# Editing a nanobody against lipoate–protein ligase

The target is lipoate–protein ligase from Alcaligenes, possibly a single domain of it.

Target sequence: MHAEYKVPGGKLVVIDLDVKDHMIEQARLSGDFFLEPPEALSLINQALQGLSVNSSAEEIAAHVSRALPKDIEMFGLDPQAIGVVVRRALA

Starting nanobody, numbered sequentially along the chain: EVQLVESGGGLVQPGGSLTLSCAASGFIDAPYTNAWYRQAPGKKRELVAYITNSGSTYYMDSVKGRFTISRDNAKNSVYLQMNSLRAEDTAVYYCAKYYFLRDGGINYYKPYWGQGTLVTVSS

Predicted structure:
Amino acid sequence: MHAEYKVPGGKLVVIDLDVKDHMIEQARLSGDFFLEPPEALSLINQALQGLSVNSSAEEIAAHVSRALPKDIEMFGLDPQAIGVVVRRALA
Amino acid sequence: EVQLVESGGGLVQPGGSLTLSCAASGFIDAPYTNAWYRQAPGKKRELVAYITNSGSTYYMDSVKGRFTISRDNAKNSVYLQMNSLRAEDTAVYYCAKYYFLRDGGINYYKPYWGQGTLVTVSS
């Protein structure tokens, strides 16, 4: 499953999802954003694993936000944008 | 193995200019982002600028309009043009290259770092 979202005032965000048994099995976030430290990419992808395909964009964003250390910096992207692009891929 | 070597640092007066270069050796056939960081004594390392594989750029607020990141893919090099330099720009500058890799259906960034080049802005 695949979707793209150009964040208003931000960057292009791309998601690829593998779904199994009504849950996200694997997530692959990419795009023109940047994460500091770059290991945050893996943390976001791990946080998306196991989420229900029925999760709302807001529930996804909240889950990602809780899973990330508070000292992570995101450039051109935020947890809300992740929620939007993942919900688009699941639609 | 990918190795990065910075050059172009030195002593410069306030208002002056420097061009930093970062030459990469080695090859990985994958998309990447180039970045410049800096670290002043006793301070956290901070992201100064980046340029993505697609050419999208970012600058920290304090350097916007003064610094320009650019890339020459034929020379496997990235540059930081620094104009209107100020004392607060004094730092060790590091280039970094983040390859976007896939392994077993999982994607991640793999970072490579240069050794740093010192920029001193002083009268």
């Amino acid at each position: 499953m695949h979707a793209e979202y150009k964040v208003p005032g931000g960057k292009l965000v791309v998601i690829d999802l593998d779904v199994k048994d009504h849950m996200i099995e694997q997530a692959r976030l990419s795009g023109d954003f940047f994460l500091e430290p770059p290991e945050a990419l893996s943390l976001i992808n791990q946080a998306l694993q196991g989420l229900s395909v029925n999760s709302s964009a807001e529930e996804i964003a909240a889950h990602v936000s809780r899973a990330l250390p508070k000292d992570i910096e995101m450039f051109g992207l935020d947890p809300q944008a992740i929620g939007v692009v993942v919900r688009r891929a699941l639609a | 193995e990918v190795q990065l070597v910075e050059s172009g640092g030195g002593l410069v007066q306030p208002g002056g200019s420097l061009t930093l270069s970062c030459a990469a050796s080695g090859f990985i056939d994958a998309p990447y982002t180039n970045a410049w960081y800096r670290q002043a004594p006793g301070k956290k390392r901070e992201l100064v600028a980046y340029i993505t594989n697609s050419g999208s750029t970012y600058y920290m607020d304090s350097v916007k309009g003064r610094f320009t990141i650019s890339r020459d893919n034929a020379k496997n090099s990235v540059y930081l043009q620094m104009n209107s330099l100020r004392a607060e720009d004094t730092a060790v500058y590091y280039c970094a290259k983040y390859y976007f890799l896939r392994d077993g259906g999982i994607n991640y960034y793999k970072p490579y770092w240069g050794q740093g080049t010192l920029v001193t802005v002083s009268s």

All structures and binding outcomes here are computed predictions, not laboratory measurements.

## The loops facing target R28 and D32

Variant 1. How does the nanobody respond to G105Q/N107F in CDR3?

Prediction: Predicted affinity falls. Q105 rests against target Q26 and F107 keeps the contact with target R28, but N107's hydrogen bonds to target N45 and the L29 backbone disappear. A phenyl ring cannot replace them, which may explain the drop. The starting design remains the running best.

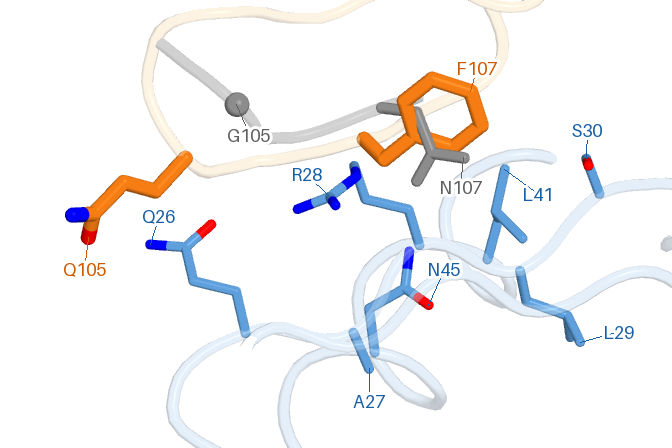
G105Q/N107F near target Q26, R28, L29 and N45, with old side chains gray, new ones orange and target residues blue. The close-ups each come from a single predicted structure, whose polar contacts are dashed; only those that persist from model to model count as bonds in the text.

Variant 2. What follows from T52S/G105S, in CDR2 and CDR3?

Prediction: The calculation favors the pair, which becomes the running best. S52 keeps threonine's hydrogen bond and packing with target D32. Where G105 only grazed the target, S105 lies against Q26 and makes a backbone hydrogen bond to R28. That may contribute, though neither edit is tested alone.

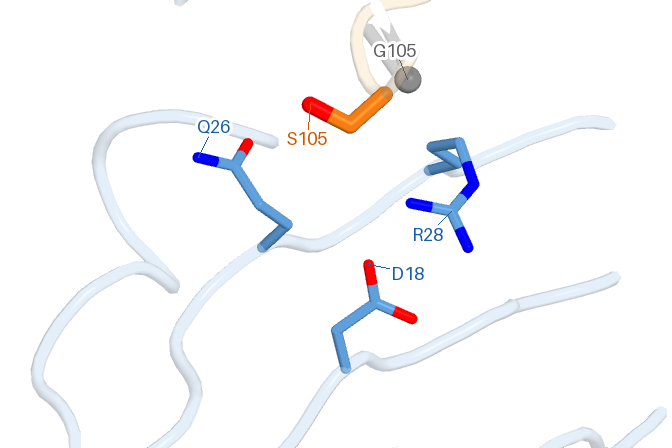
G105S beside target Q26 and R28.

Variant 3. What does T33M/R102Y/I106T do in CDR1 and CDR3?

Prediction: Predicted affinity rises, and all three edits are carried forward. M33 touches target F34, as threonine did. Y102 retains packing on target R28 without placing a positive charge beside it. Unlike the uninvolved isoleucine, T106 hydrogen-bonds to target N45 and the A27 backbone. Less repulsion and new polar bonds could both help.

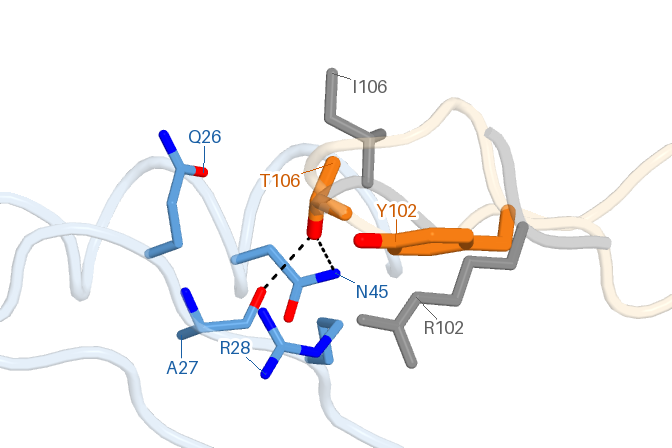
R102Y/I106T with target A27, R28 and N45.

## CDR2 and the target's phenylalanines

Variant 4. How does Y50W/S105H/Y108Q, spanning CDR2 and CDR3, compare?

Prediction: It is strongly disfavored by the calculation. W50 reaches target F75 but lacks tyrosine's hydrogen bond to the target D32 backbone, while H105 loses serine's bond to target Q26. Binder position 108 stays peripheral. The missing hydroxyls at 50 and 105 are plausible causes.

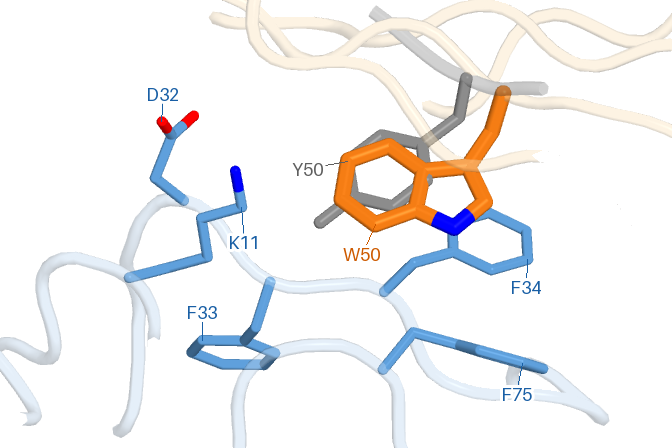
Y50W among target D32, F33, F34 and F75.

Variant 5. What about Y50S alone?

Prediction: Predicted affinity falls steeply, and no reliable bound arrangement emerges. Y50 lies against target F33 and F34 while bonding to the D32 backbone. Serine also has a hydroxyl, but is probably too short for either job.

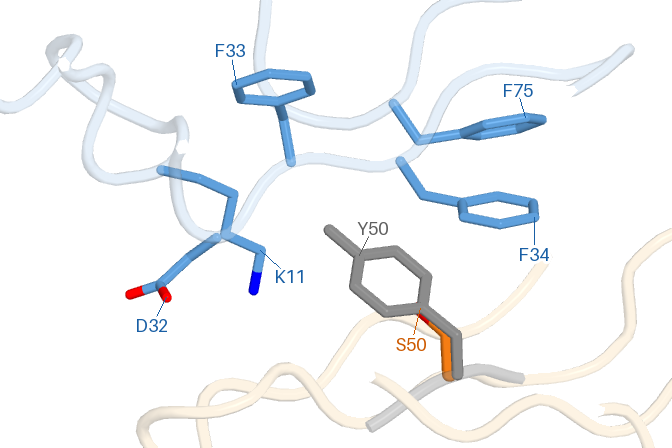
Y50S with target D32, F33 and F34.

## CDR3 near target L41

Variant 6. What is the effect of F100I in CDR3?

Prediction: Predicted affinity rises, so I100 joins the running best. F100 touched target S30 and L41, whereas isoleucine has no lasting contact. The salt bridge from binder R45 to target E36 also goes. The contacts do not explain this gain.

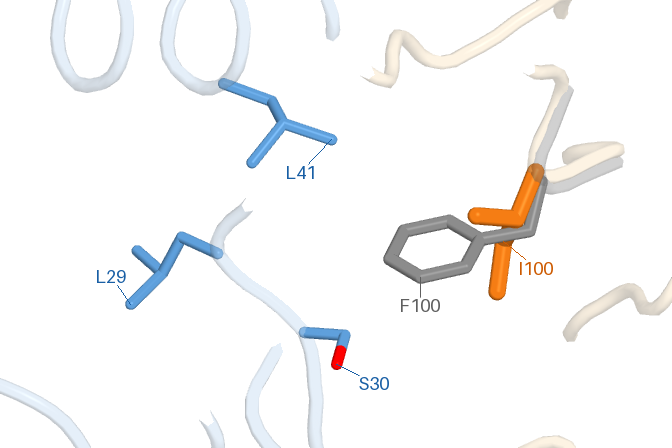
F100I near target L29, S30 and L41.

Variant 7. Does Y102D/Y108M/Y109W, all in CDR3, change the picture?

Prediction: Predicted affinity holds about level, and the running best stands. D102 forms a salt bridge with target R28, W109 extends its packing to target F33 and F34, and M108 stays marginal. Lost hydrogen bonds from binder Y98, S105 and N107 may offset those gains.

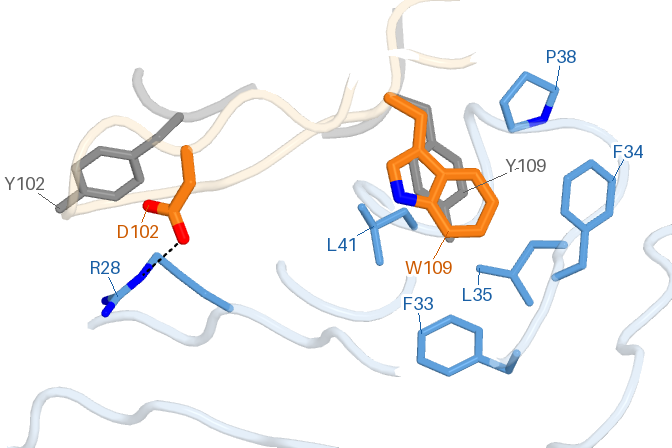
Y102D/Y109W with target R28, F33, F34 and L41.

## Polar contacts of CDR2 and CDR3

Variant 8. How does S54H/T57A/N107S fare?

Prediction: The calculation disfavors it. In CDR2, H54 still bonds to target D32, and A57 keeps the backbone bond to target K11. In CDR3, the shorter S107 preserves asparagine's hydrogen bonds but leaves target R28, which also loses its bond to binder S105. A looser hold on R28 may be responsible.

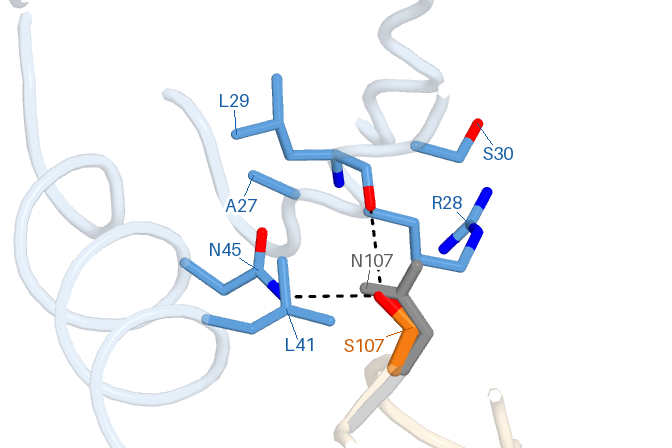
N107S beside target R28, L29 and N45.

Variant 9. Where does S52T/N53S/K110Y lead?

Prediction: There is a large fall in predicted affinity. T52 engages target D32 as serine did, and binder positions 53 and 110 have no stable target contact before or after. The edited sites offer no direct explanation, although binder A35 and Y37 lose packing on target F34, and binder Y50 on target F33.

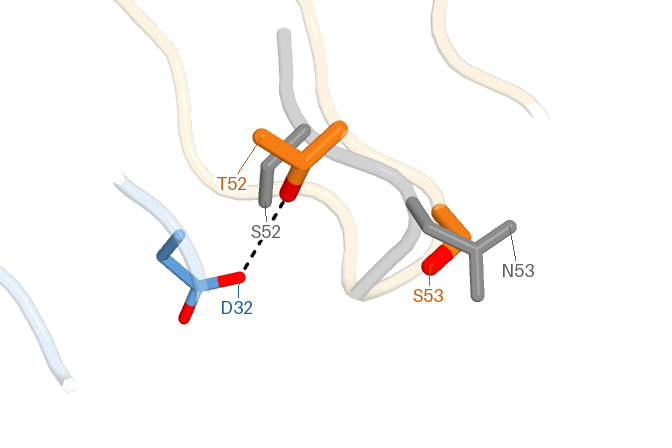
S52T/N53S with target D32.

Variant 10. What does Y98R/T106Y/N107S bring to CDR3?

Prediction: Predicted affinity falls. R98 keeps tyrosine's packing, forms a salt bridge with target E36 and bonds to the target L35 backbone. However, Y106 trades threonine's hydrogen bonds for packing on target N45 and Q46, and S107 loses the bond to target L29. These losses seem to outweigh the new charge pair.

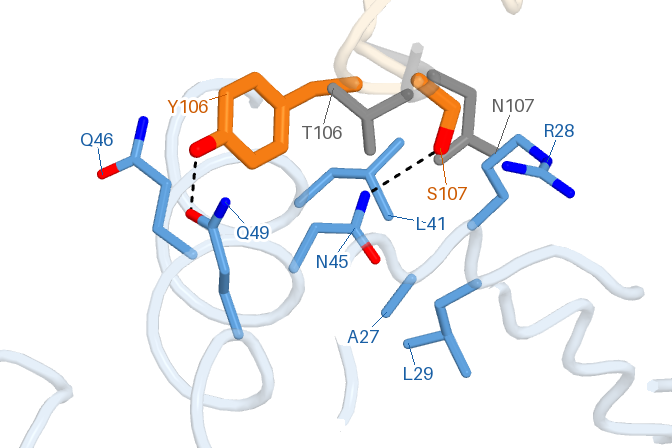
T106Y/N107S near target A27, L29, N45 and Q46.

## Around binder Y50, Y58 and Y102

Variant 11. What happens with Y50N in CDR2?

Prediction: This single edit is heavily disfavored by the calculation. N50 still touches target F34, but loses target F33 and the bond to the D32 backbone. Binder A35, Y98 and Y109 also shed contacts, suggesting that the ring helps seat the wider interface.

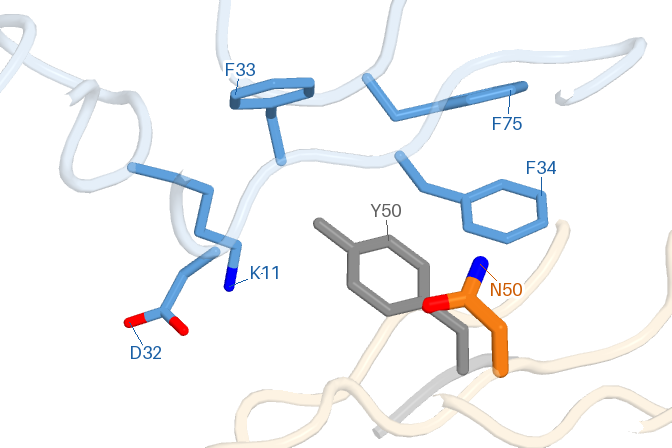
Y50N beside target D32, F33 and F34.

Variant 12. How does Y102F in CDR3 compare?

Prediction: Predicted affinity is essentially unchanged, and Y102 stays. Either ring lies against target R28, so the hydroxyl appears dispensable here.

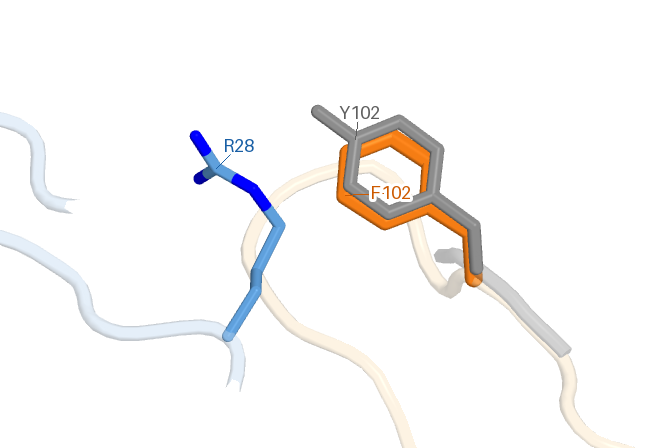
Y102F next to target R28.

Variant 13. What comes of Y50D/T106E/N107S?

Prediction: Predicted affinity falls sharply, and the binder cannot be placed with confidence. The edits remove Y50's ring from target F33 and F34 and replace both residues that bond to target N45. A charge beside those phenylalanines is plausibly costly, but its share cannot be separated.

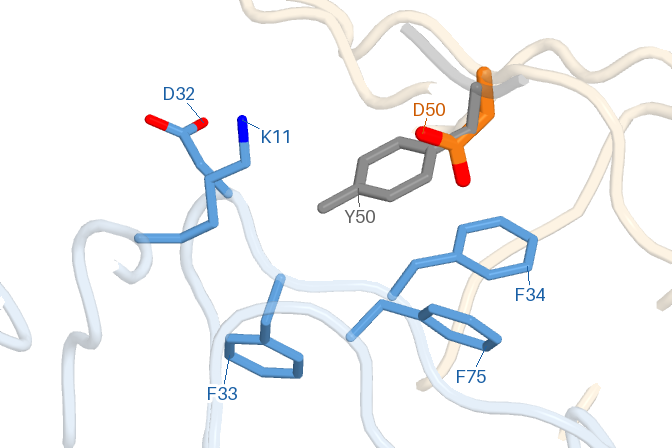
Y50D, overlaid on the earlier design's pose, with target D32, F33 and F34.

Variant 14. What does the calculation make of Y58W/Y102P/N107R?

Prediction: It strongly disfavors the set. W58 in CDR2 keeps tyrosine's contact with target F75, but P102 gives up packing on target R28. R107 brings a like charge near that arginine and retains only its backbone bond to target N45. Repulsion and lost contacts probably combine.

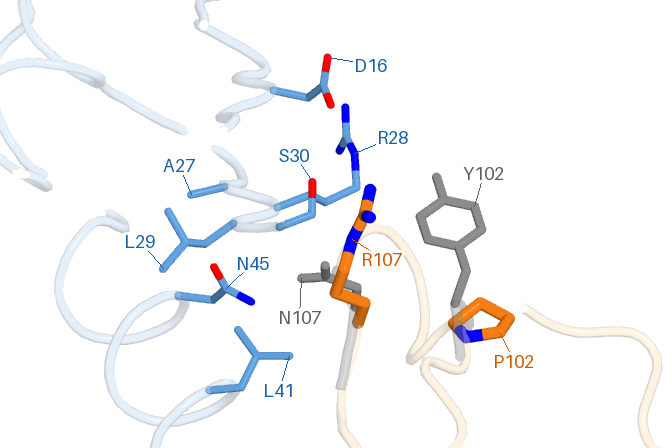
Y102P/N107R around target R28, L29 and N45.

## From target D32 to N45

Variant 15. How does S52F/S56N/S105G turn out?

Prediction: Predicted affinity falls far below the running best. F52 loses serine's hydrogen bond to target D32, N56 bonds to D32 instead of target K11, and G105 loses the bond to target Q26. Binder Y50 also loses its hold on target D32 and F33, perhaps because the bulky F52 crowds CDR2.

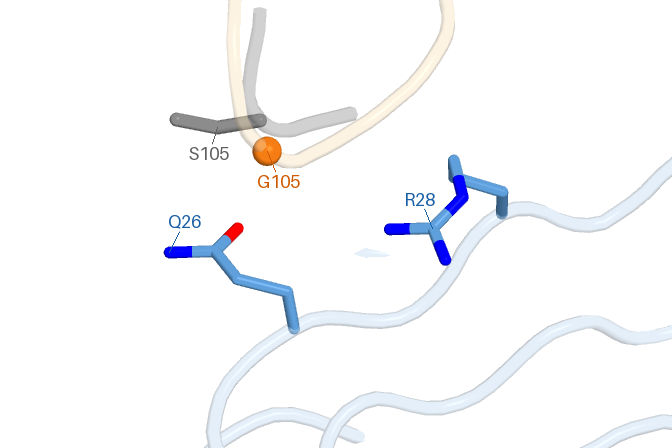
S105G beside target Q26 and R28.

Variant 16. What results from S56R/Y98T, in CDR2 and CDR3?

Prediction: The pair is strongly disfavored by the calculation. R56 touches target D32 but loses serine's bond to target K11. T98 gives up tyrosine's contacts with target F34, E36 and P38, presumably for lack of reach. The binder shifts on the target, and either edit could be the cause.

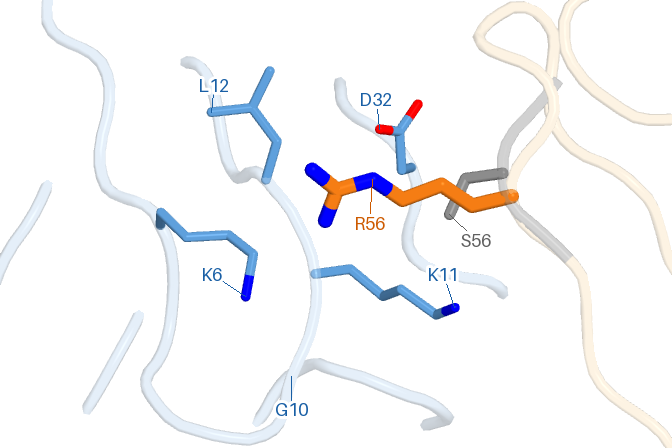
S56R near target K11 and D32.

Variant 17. And Y58I/T106W/Y108M, in the same two loops?

Prediction: Predicted affinity falls by a wide margin. I58 adds contacts with target K11 and F33, while M108 has no steady partner. W106 leans on target N45 and Q46 in place of threonine's hydrogen bonds, and binder Y50 and Y98 lose their bonds to target D32 and E36. Extra packing apparently does not compensate.

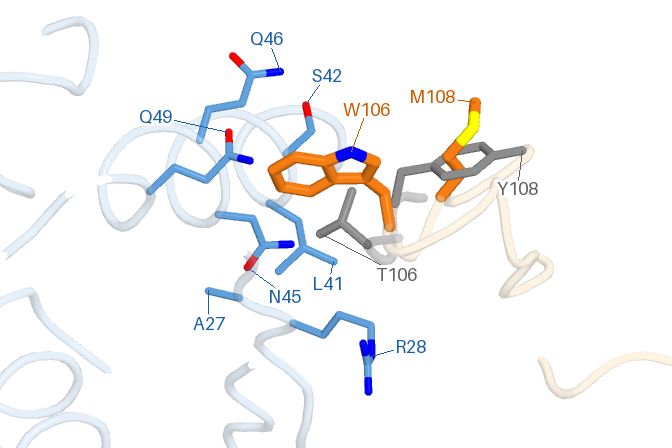
T106W/Y108M with target A27, L41, N45 and Q46.

Variant 18. What does N107P do by itself in CDR3?

Prediction: The calculation disfavors it. P107 still touches target R28, but the hydrogen bonds to target L29 and N45 vanish, and binder Y102 and S105 lose their contacts with R28. Proline has neither a polar side chain nor a backbone NH, and may also distort the loop.

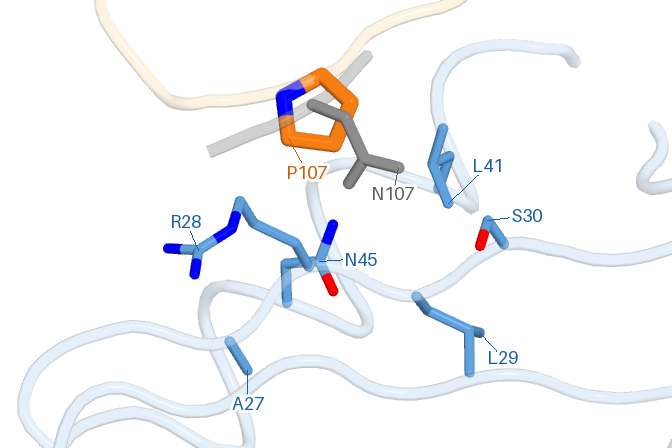
N107P beside target R28, L29 and N45.

## The whole interface

The overall best is variant 6, carrying T33M/T52S/F100I/R102Y/G105S/I106T. Its predicted affinity is far above the starting design's, and its interface is modelled with confidence.

Final sequence: EVQLVESGGGLVQPGGSLTLSCAASGFIDAPYMNAWYRQAPGKKRELVAYISNSGSTYYMDSVKGRFTISRDNAKNSVYLQMNSLRAEDTAVYYCAKYYILYDGSTNYYKPYWGQGTLVTVSS

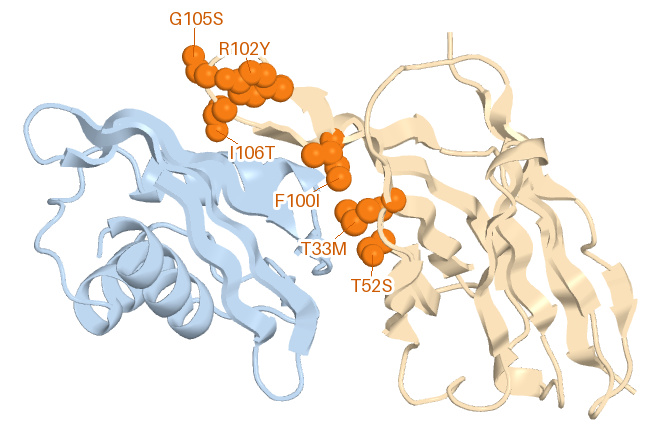
The final complex, with the target pale blue, the binder pale orange and side chains that differ from the start as orange spheres.

The predictions favor a binder that covers target F33, F34, P38 and F75 with aromatic and nonpolar side chains, here M33, A35, Y37, L47, Y50, Y58, Y98 and Y109. The evidence is clearest for Y50, which supplies both a ring and a hydrogen bond. Every variant replacing it is strongly disfavored.

Around that patch, the predictions favor small polar residues: binder serines 52, 54 and 56 facing target D32 and K11, and binder S105, T106 and N107 facing target Q26 to L29 and N45. Much of this evidence comes from combined edits. At binder position 102, either tyrosine or phenylalanine suits target R28, and at 100 isoleucine is preferred to phenylalanine for no evident reason.

The calculations argue against positive charge beside target R28, large rings at binder positions 52, 106 and 107, and proline at 107. Added packing or salt bridges bring no predicted gain in the variants that also give up established hydrogen bonds.